# A helical minibinder against a Streptomyces oxidoreductase

The starting design was a 63-residue minibinder of two helices joined by an acidic loop, modelled against a nitroreductase family deazaflavin-dependent oxidoreductase from Streptomyces. All structures and binding outcomes described here were predicted by computation, not measured.

Target: MTSPHPAPQRPPLPLGVKRFVARLPVHLYRIGLGPLFGRRLLLLIHTGRTSGLTRKTVVEVVECDRTGGSWTVASGFGPRAQWYRNLLHTPQATIQVGRRYYPVTAQPVTPEEGGRLMARYAPRHPLAARLLCRFMGYEVDGSEAGYRRVGESIPFLRLEAAPGSF

Starting design: SEEKIELAKELFFLIMFFLSAYDDFVFNKDDDDDGGDEDREKVKKLEEFLAPLVPLFIKFISQ

Helix 1 laid nonpolar side chains across target P25, F37, L41 and F77. The loop's aspartates faced target R49, R55, R80 and R85, and helix 2 covered target L131 and F135. Each step made one or more swaps in the working design, the best binder so far, and was compared with it.

## Helix 1 and the adjoining loop

Step 1 combined D24E, N28D and L46I, and computed binding went down. E24 kept the hydrogen bonds to the backbone of target Q82 and W83 but moved from target A81 toward T57. Position 28, previously at the margin, formed salt bridges with target R19, R23 and R55, while I46 retained leucine's partners. Contacts lost at binder E10, F12 and F13 may have outweighed the new charge pairs.

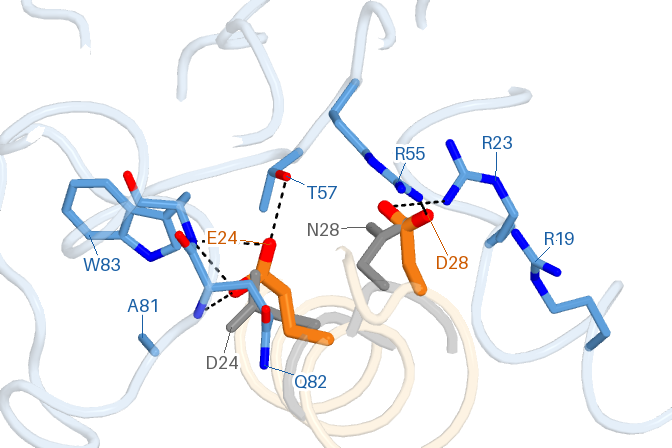
D24E and N28D near target R19, R23, R55, T57, Q82 and W83, with old side chains gray, new ones orange and target residues blue. Here and below, any dashes link polar atoms that lie close in one sampled model; the text counts only contacts that most of the models share.

Step 2, F18I, was predicted to be harmless but brought no gain and was not kept. Phenylalanine had spanned target F77, L131 and F135, whereas isoleucine reached only L131. A smaller nonpolar side chain apparently sufficed.

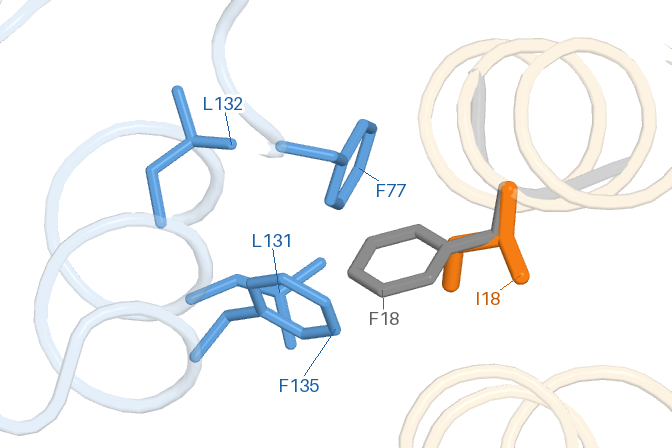
F18I beside target F77, L131, L132 and F135.

The swap F27L, in step 3, had a negative predicted effect. The ring had rested against target L15, K18, R19 and A22, and leucine retained only R19. Lysine and arginine have long nonpolar stems, and a broad ring probably covered this helical surface better.

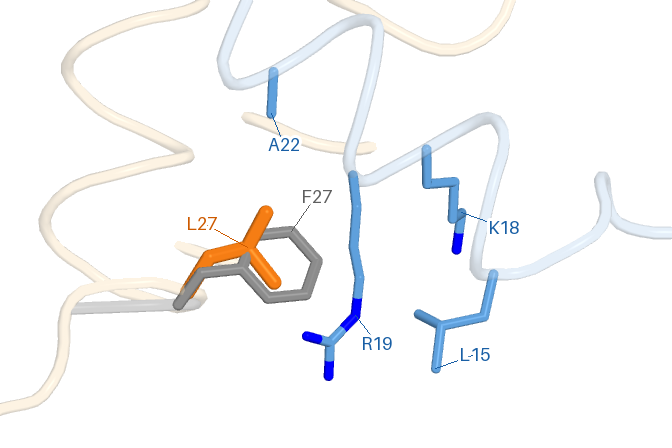
F27L beside target L15, K18, R19 and A22.

Step 4 introduced F25A, N28D and K29R, leaving computed binding about level. Alanine exchanged target R80 and A81 for F77, and D28 paired with target R23 and R55. R29 preserved the backbone hydrogen bond to target R55 but brought its positive charge near target R80 and R85. Gains and losses may have cancelled, and the working design stayed as it was.

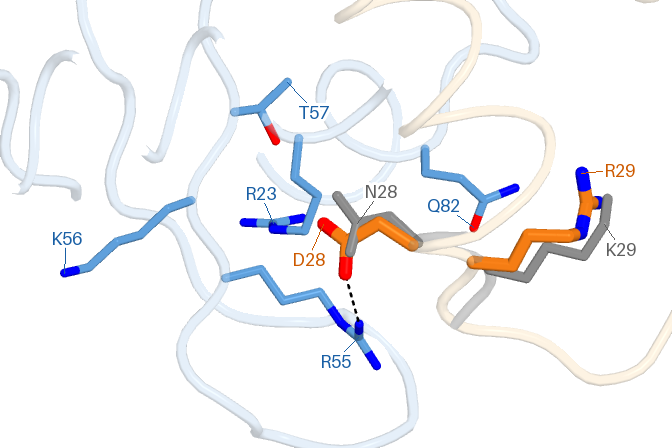
N28D and K29R near target R23, R55, K56, T57 and Q82.

Together, K29H, D30H and L46V were predicted to be harmful in step 5. D30 had formed a salt bridge with target R55 and hydrogen bonds to the backbone of target R49, T50 and S51, a site well suited to a small carboxylate. H30 made no lasting contact, H29 lost the bond to target R55, and V46 no longer reached target F77. Loss of the aspartate network was a plausible cause, though it was not tested alone.

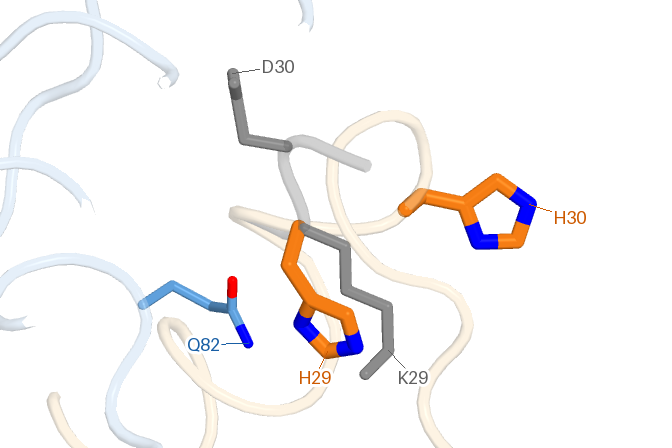
D30H and K29H near target Q82, with the old binder laid onto the new pose.

## The central face of helix 1 and its flanks

With L14F, N28D and F49R in step 6, computed binding fell. F14 left target L127 and A128, keeping L131 and adding F135. R49 held only target F135, where the ring had also covered L131 and R134. D28's salt bridges to target R19 and R55 apparently could not offset the disturbed nonpolar packing.

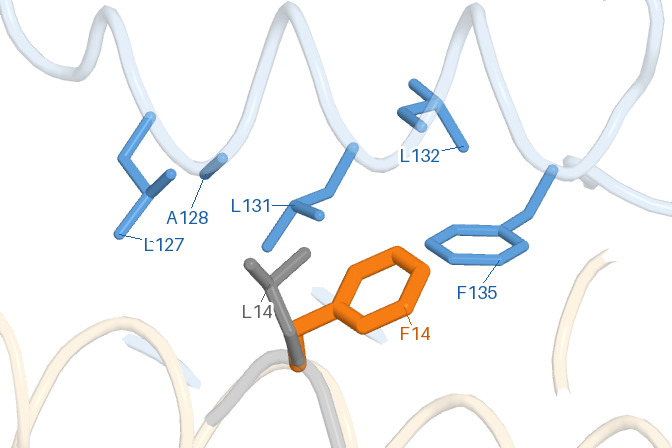
L14F among target L127, A128, L131, L132 and F135.

Step 7 made L19N, A21E and D23L, and the predicted effect was negative. N19 placed a polar amide against nonpolar target V21 and P25, and L23 gave up the salt bridge to target R23. E21 gained a hydrogen bond to target W83 but set a charge beside target F77. Any of these mismatches could have contributed.

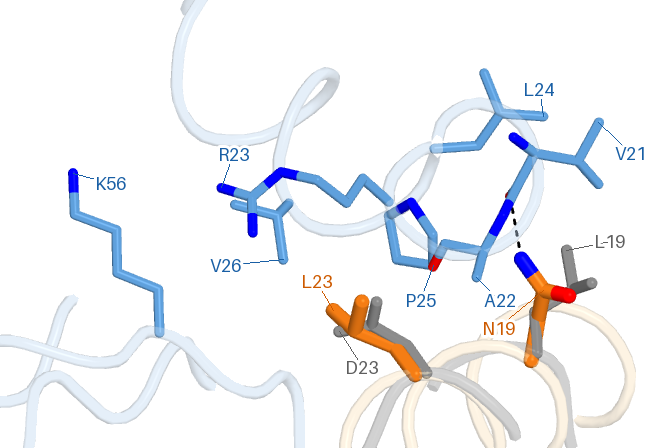
L19N and D23L along target V21, A22, R23 and P25.

In step 8, A21G was predicted to be helpful, and it entered the working design. Alanine's methyl group had leaned on target F77, which glycine only grazed. Elsewhere, binder N28 gained a hydrogen bond to target T57, and binder F13 traded target F37 for E60. Removing the methyl may have let the helix settle differently, but the contacts gave no clear explanation.

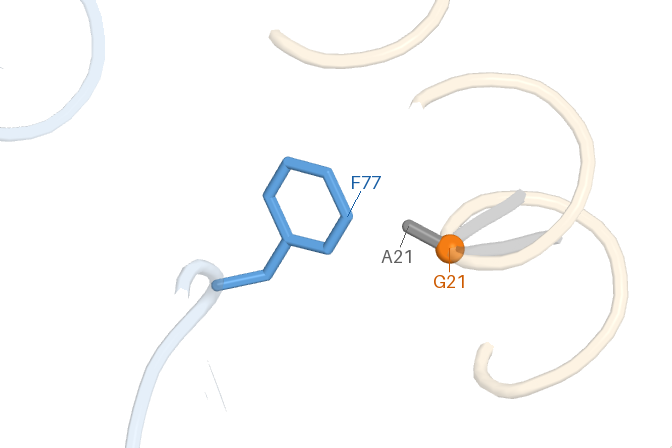
A21G beside target F77.

Step 9, D34S, made little difference to computed binding and was set aside. The aspartate had only brushed target R80 and serine had no steady partner, suggesting that this loop position contributed little.

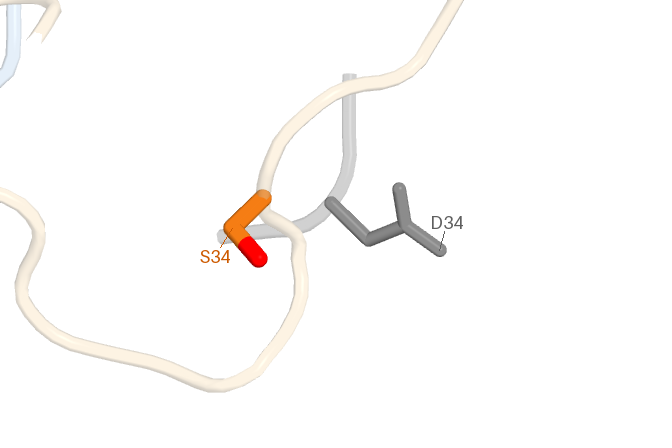
D34S, with no target residue close enough to be drawn.

Step 10 brought F13Q, D31N and K45Y, and computed binding dropped sharply. F13 had contacted target R40, L41 and E60, while glutamine kept only R40. N31 stayed against target T50 but removed a negative charge from a basic neighbourhood. Y45 lay on target R134 and F135 without lysine's hydrogen bond to the F135 backbone. The cost could not be assigned to any one swap.

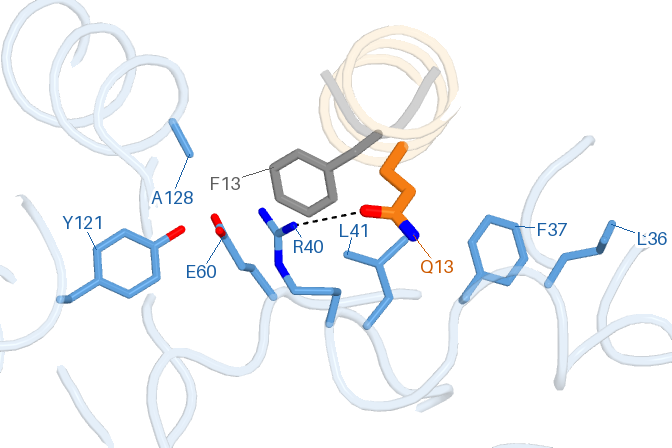
F13Q near target F37, R40, L41 and E60.

For F17I, K29R and L46I in step 11, the predicted effect was positive, and all three were carried forward. I17 kept target E60 and F77 and added L41, while binder F13 regained target F37. R29 added contact with target Q82 despite the like charges of target R80 and R85, and I46 remained on target F77 and F135. A compact side chain at 17 may have eased packing, but no variant isolated that swap.

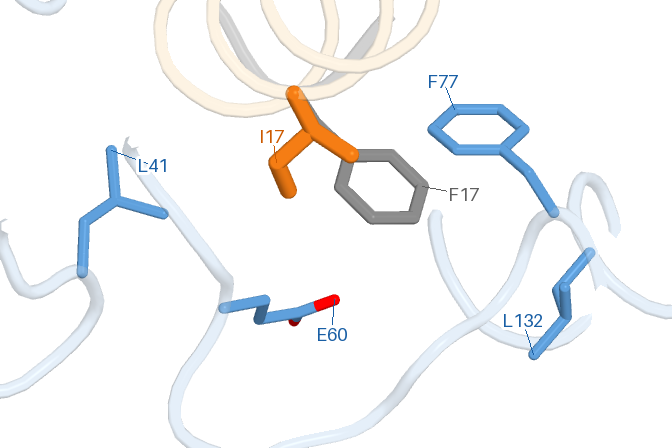
F17I among target L41, E60, F77 and L132.

Step 12 combined I17L, K42L and A51E, which were predicted to be harmless but were not adopted. L17 exchanged target F77 for V59. L42 lost the hydrogen bond to the backbone of target F77 and lay against target R80 and F135, so that bond seemed dispensable in this combination. Position 51 stayed off the interface.

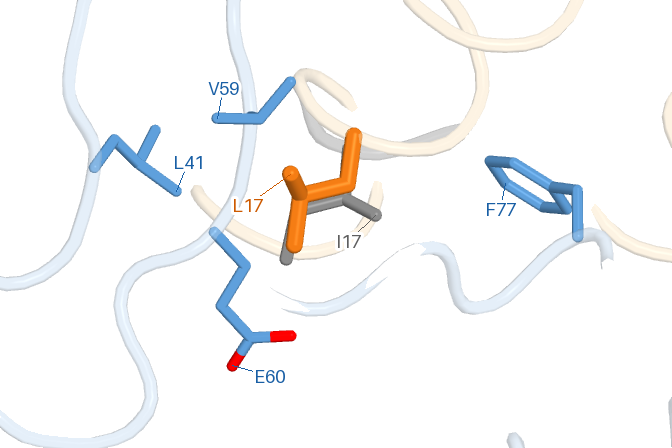
I17L beside target L41, V59, E60 and F77.

## The loop and the polar contacts of helix 1

Computed binding held steady with I5R, D32P and A51E in step 13, and the working design was retained. None of these positions had a stable target contact before or after, which probably explained their tolerance of such different chemistry.

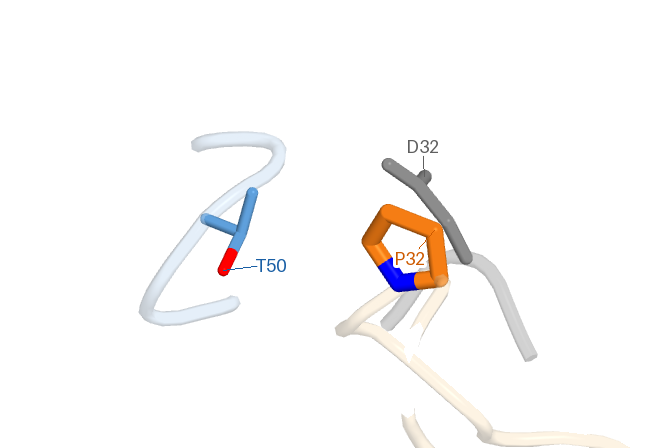
D32P near target T50.

Step 14, comprising F12A, D24E and F25T, was predicted to be harmful. A12 scarcely reached target F37, and T25 lost the ring's contacts with target F77, R80 and A81. E24 again kept its hydrogen bonds to the target backbone while shifting toward target T57. Both steps containing D24E had fared worse, but here the removal of two rings was an equally reasonable explanation.

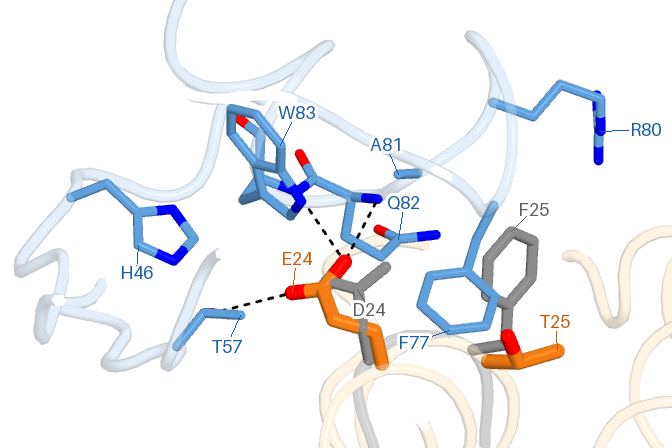
D24E and F25T near target T57, F77, R80, A81, Q82 and W83.

In step 15, F18M, S20N and D24F had a strongly negative predicted effect. M18 kept only target F135, and N20 preserved serine's hydrogen bond to the backbone of target V58. F24 lay on target F77 and A81 but could not replace aspartate's bonds to the backbone of target Q82 and W83. Since position 18 had tolerated reduced contact earlier, D24F was the likeliest cause, though an unproven one.

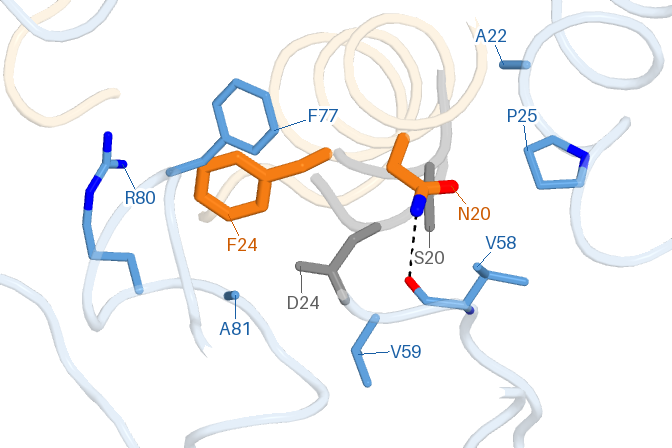
D24F and S20N near target V58, F77, R80 and A81.

## Around target F77, R80 and F135

Step 16 tested I17L alone, and computed binding was essentially unchanged. Leucine again kept target L41 and E60 and traded F77 for V59. Either branched side chain appeared to fit, and I17 stayed.

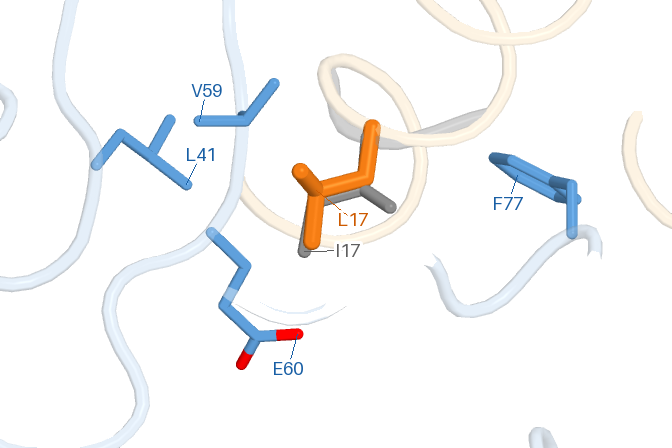
I17L among target L41, V59, E60 and F77.

The predicted effect of G36D in step 17 was neutral, so it was not kept. Aspartate formed a salt bridge with target R80 where glycine had no partner. Charge pairs on flexible loops often yield little because water competes for both groups, which may have applied here.

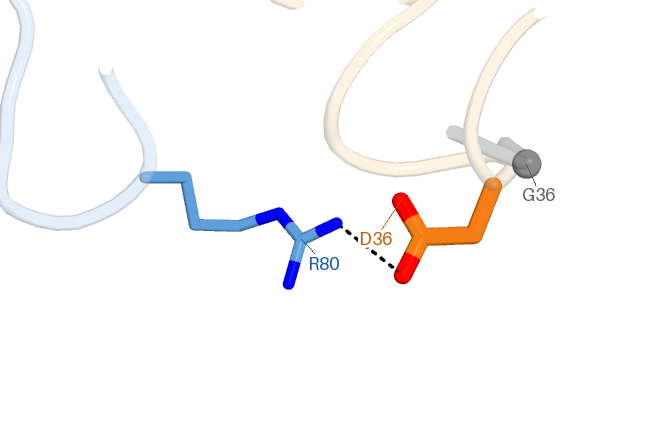
G36D beside target R80.

Step 18, F49M, was predicted to be harmless, with no gain to carry forward. Methionine covered target L131, R134 and F135 as the ring had, suggesting that nonpolar bulk mattered more than aromaticity.

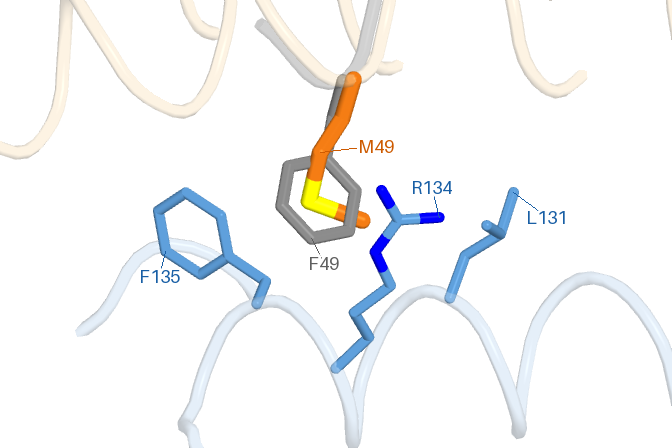
F49M against target L131, R134 and F135.

## The interface as a whole

The best design overall came from step 11 and carried F17I, A21G, K29R and L46I. Its computed binding exceeded that of the starting design, and its interface was predicted with confidence.

Final design: SEEKIELAKELFFLIMIFLSGYDDFVFNRDDDDDGGDEDREKVKKIEEFLAPLVPLFIKFISQ

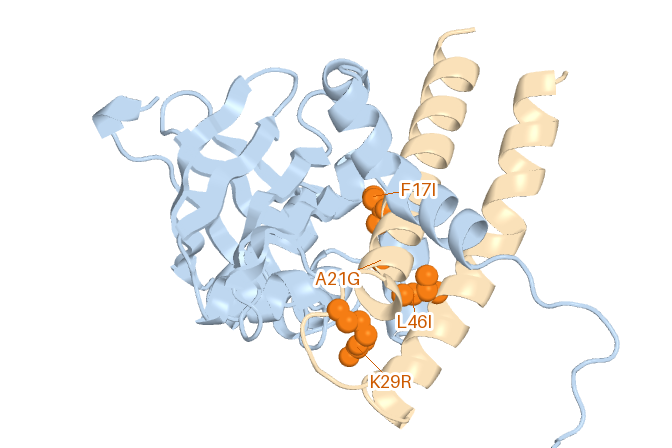
The final complex, with the target pale blue, the binder pale orange and side chains that differ from the start as orange spheres.

The predictions favored a nonpolar face on helix 1, with F13, L14 and L19 retained, isoleucine or leucine at 17, and phenylalanine or isoleucine at 18. Single swaps gave the clearest preferences: glycine over alanine at 21, beside target F77, and phenylalanine over leucine at 27. On helix 2, I46 and either phenylalanine or methionine at 49 suited the patch around target F135.

The favored polar anchors were binder D24 and D30, short carboxylates bonded to the target backbone. On the evidence of combined swaps, the changes to avoid were replacing these aspartates, putting polar or charged groups at 13, 19 or 49, and removing the rings at 12 and 25 together. Extra salt bridges to the target's arginines, from binder positions 28 or 36, came with no predicted improvement.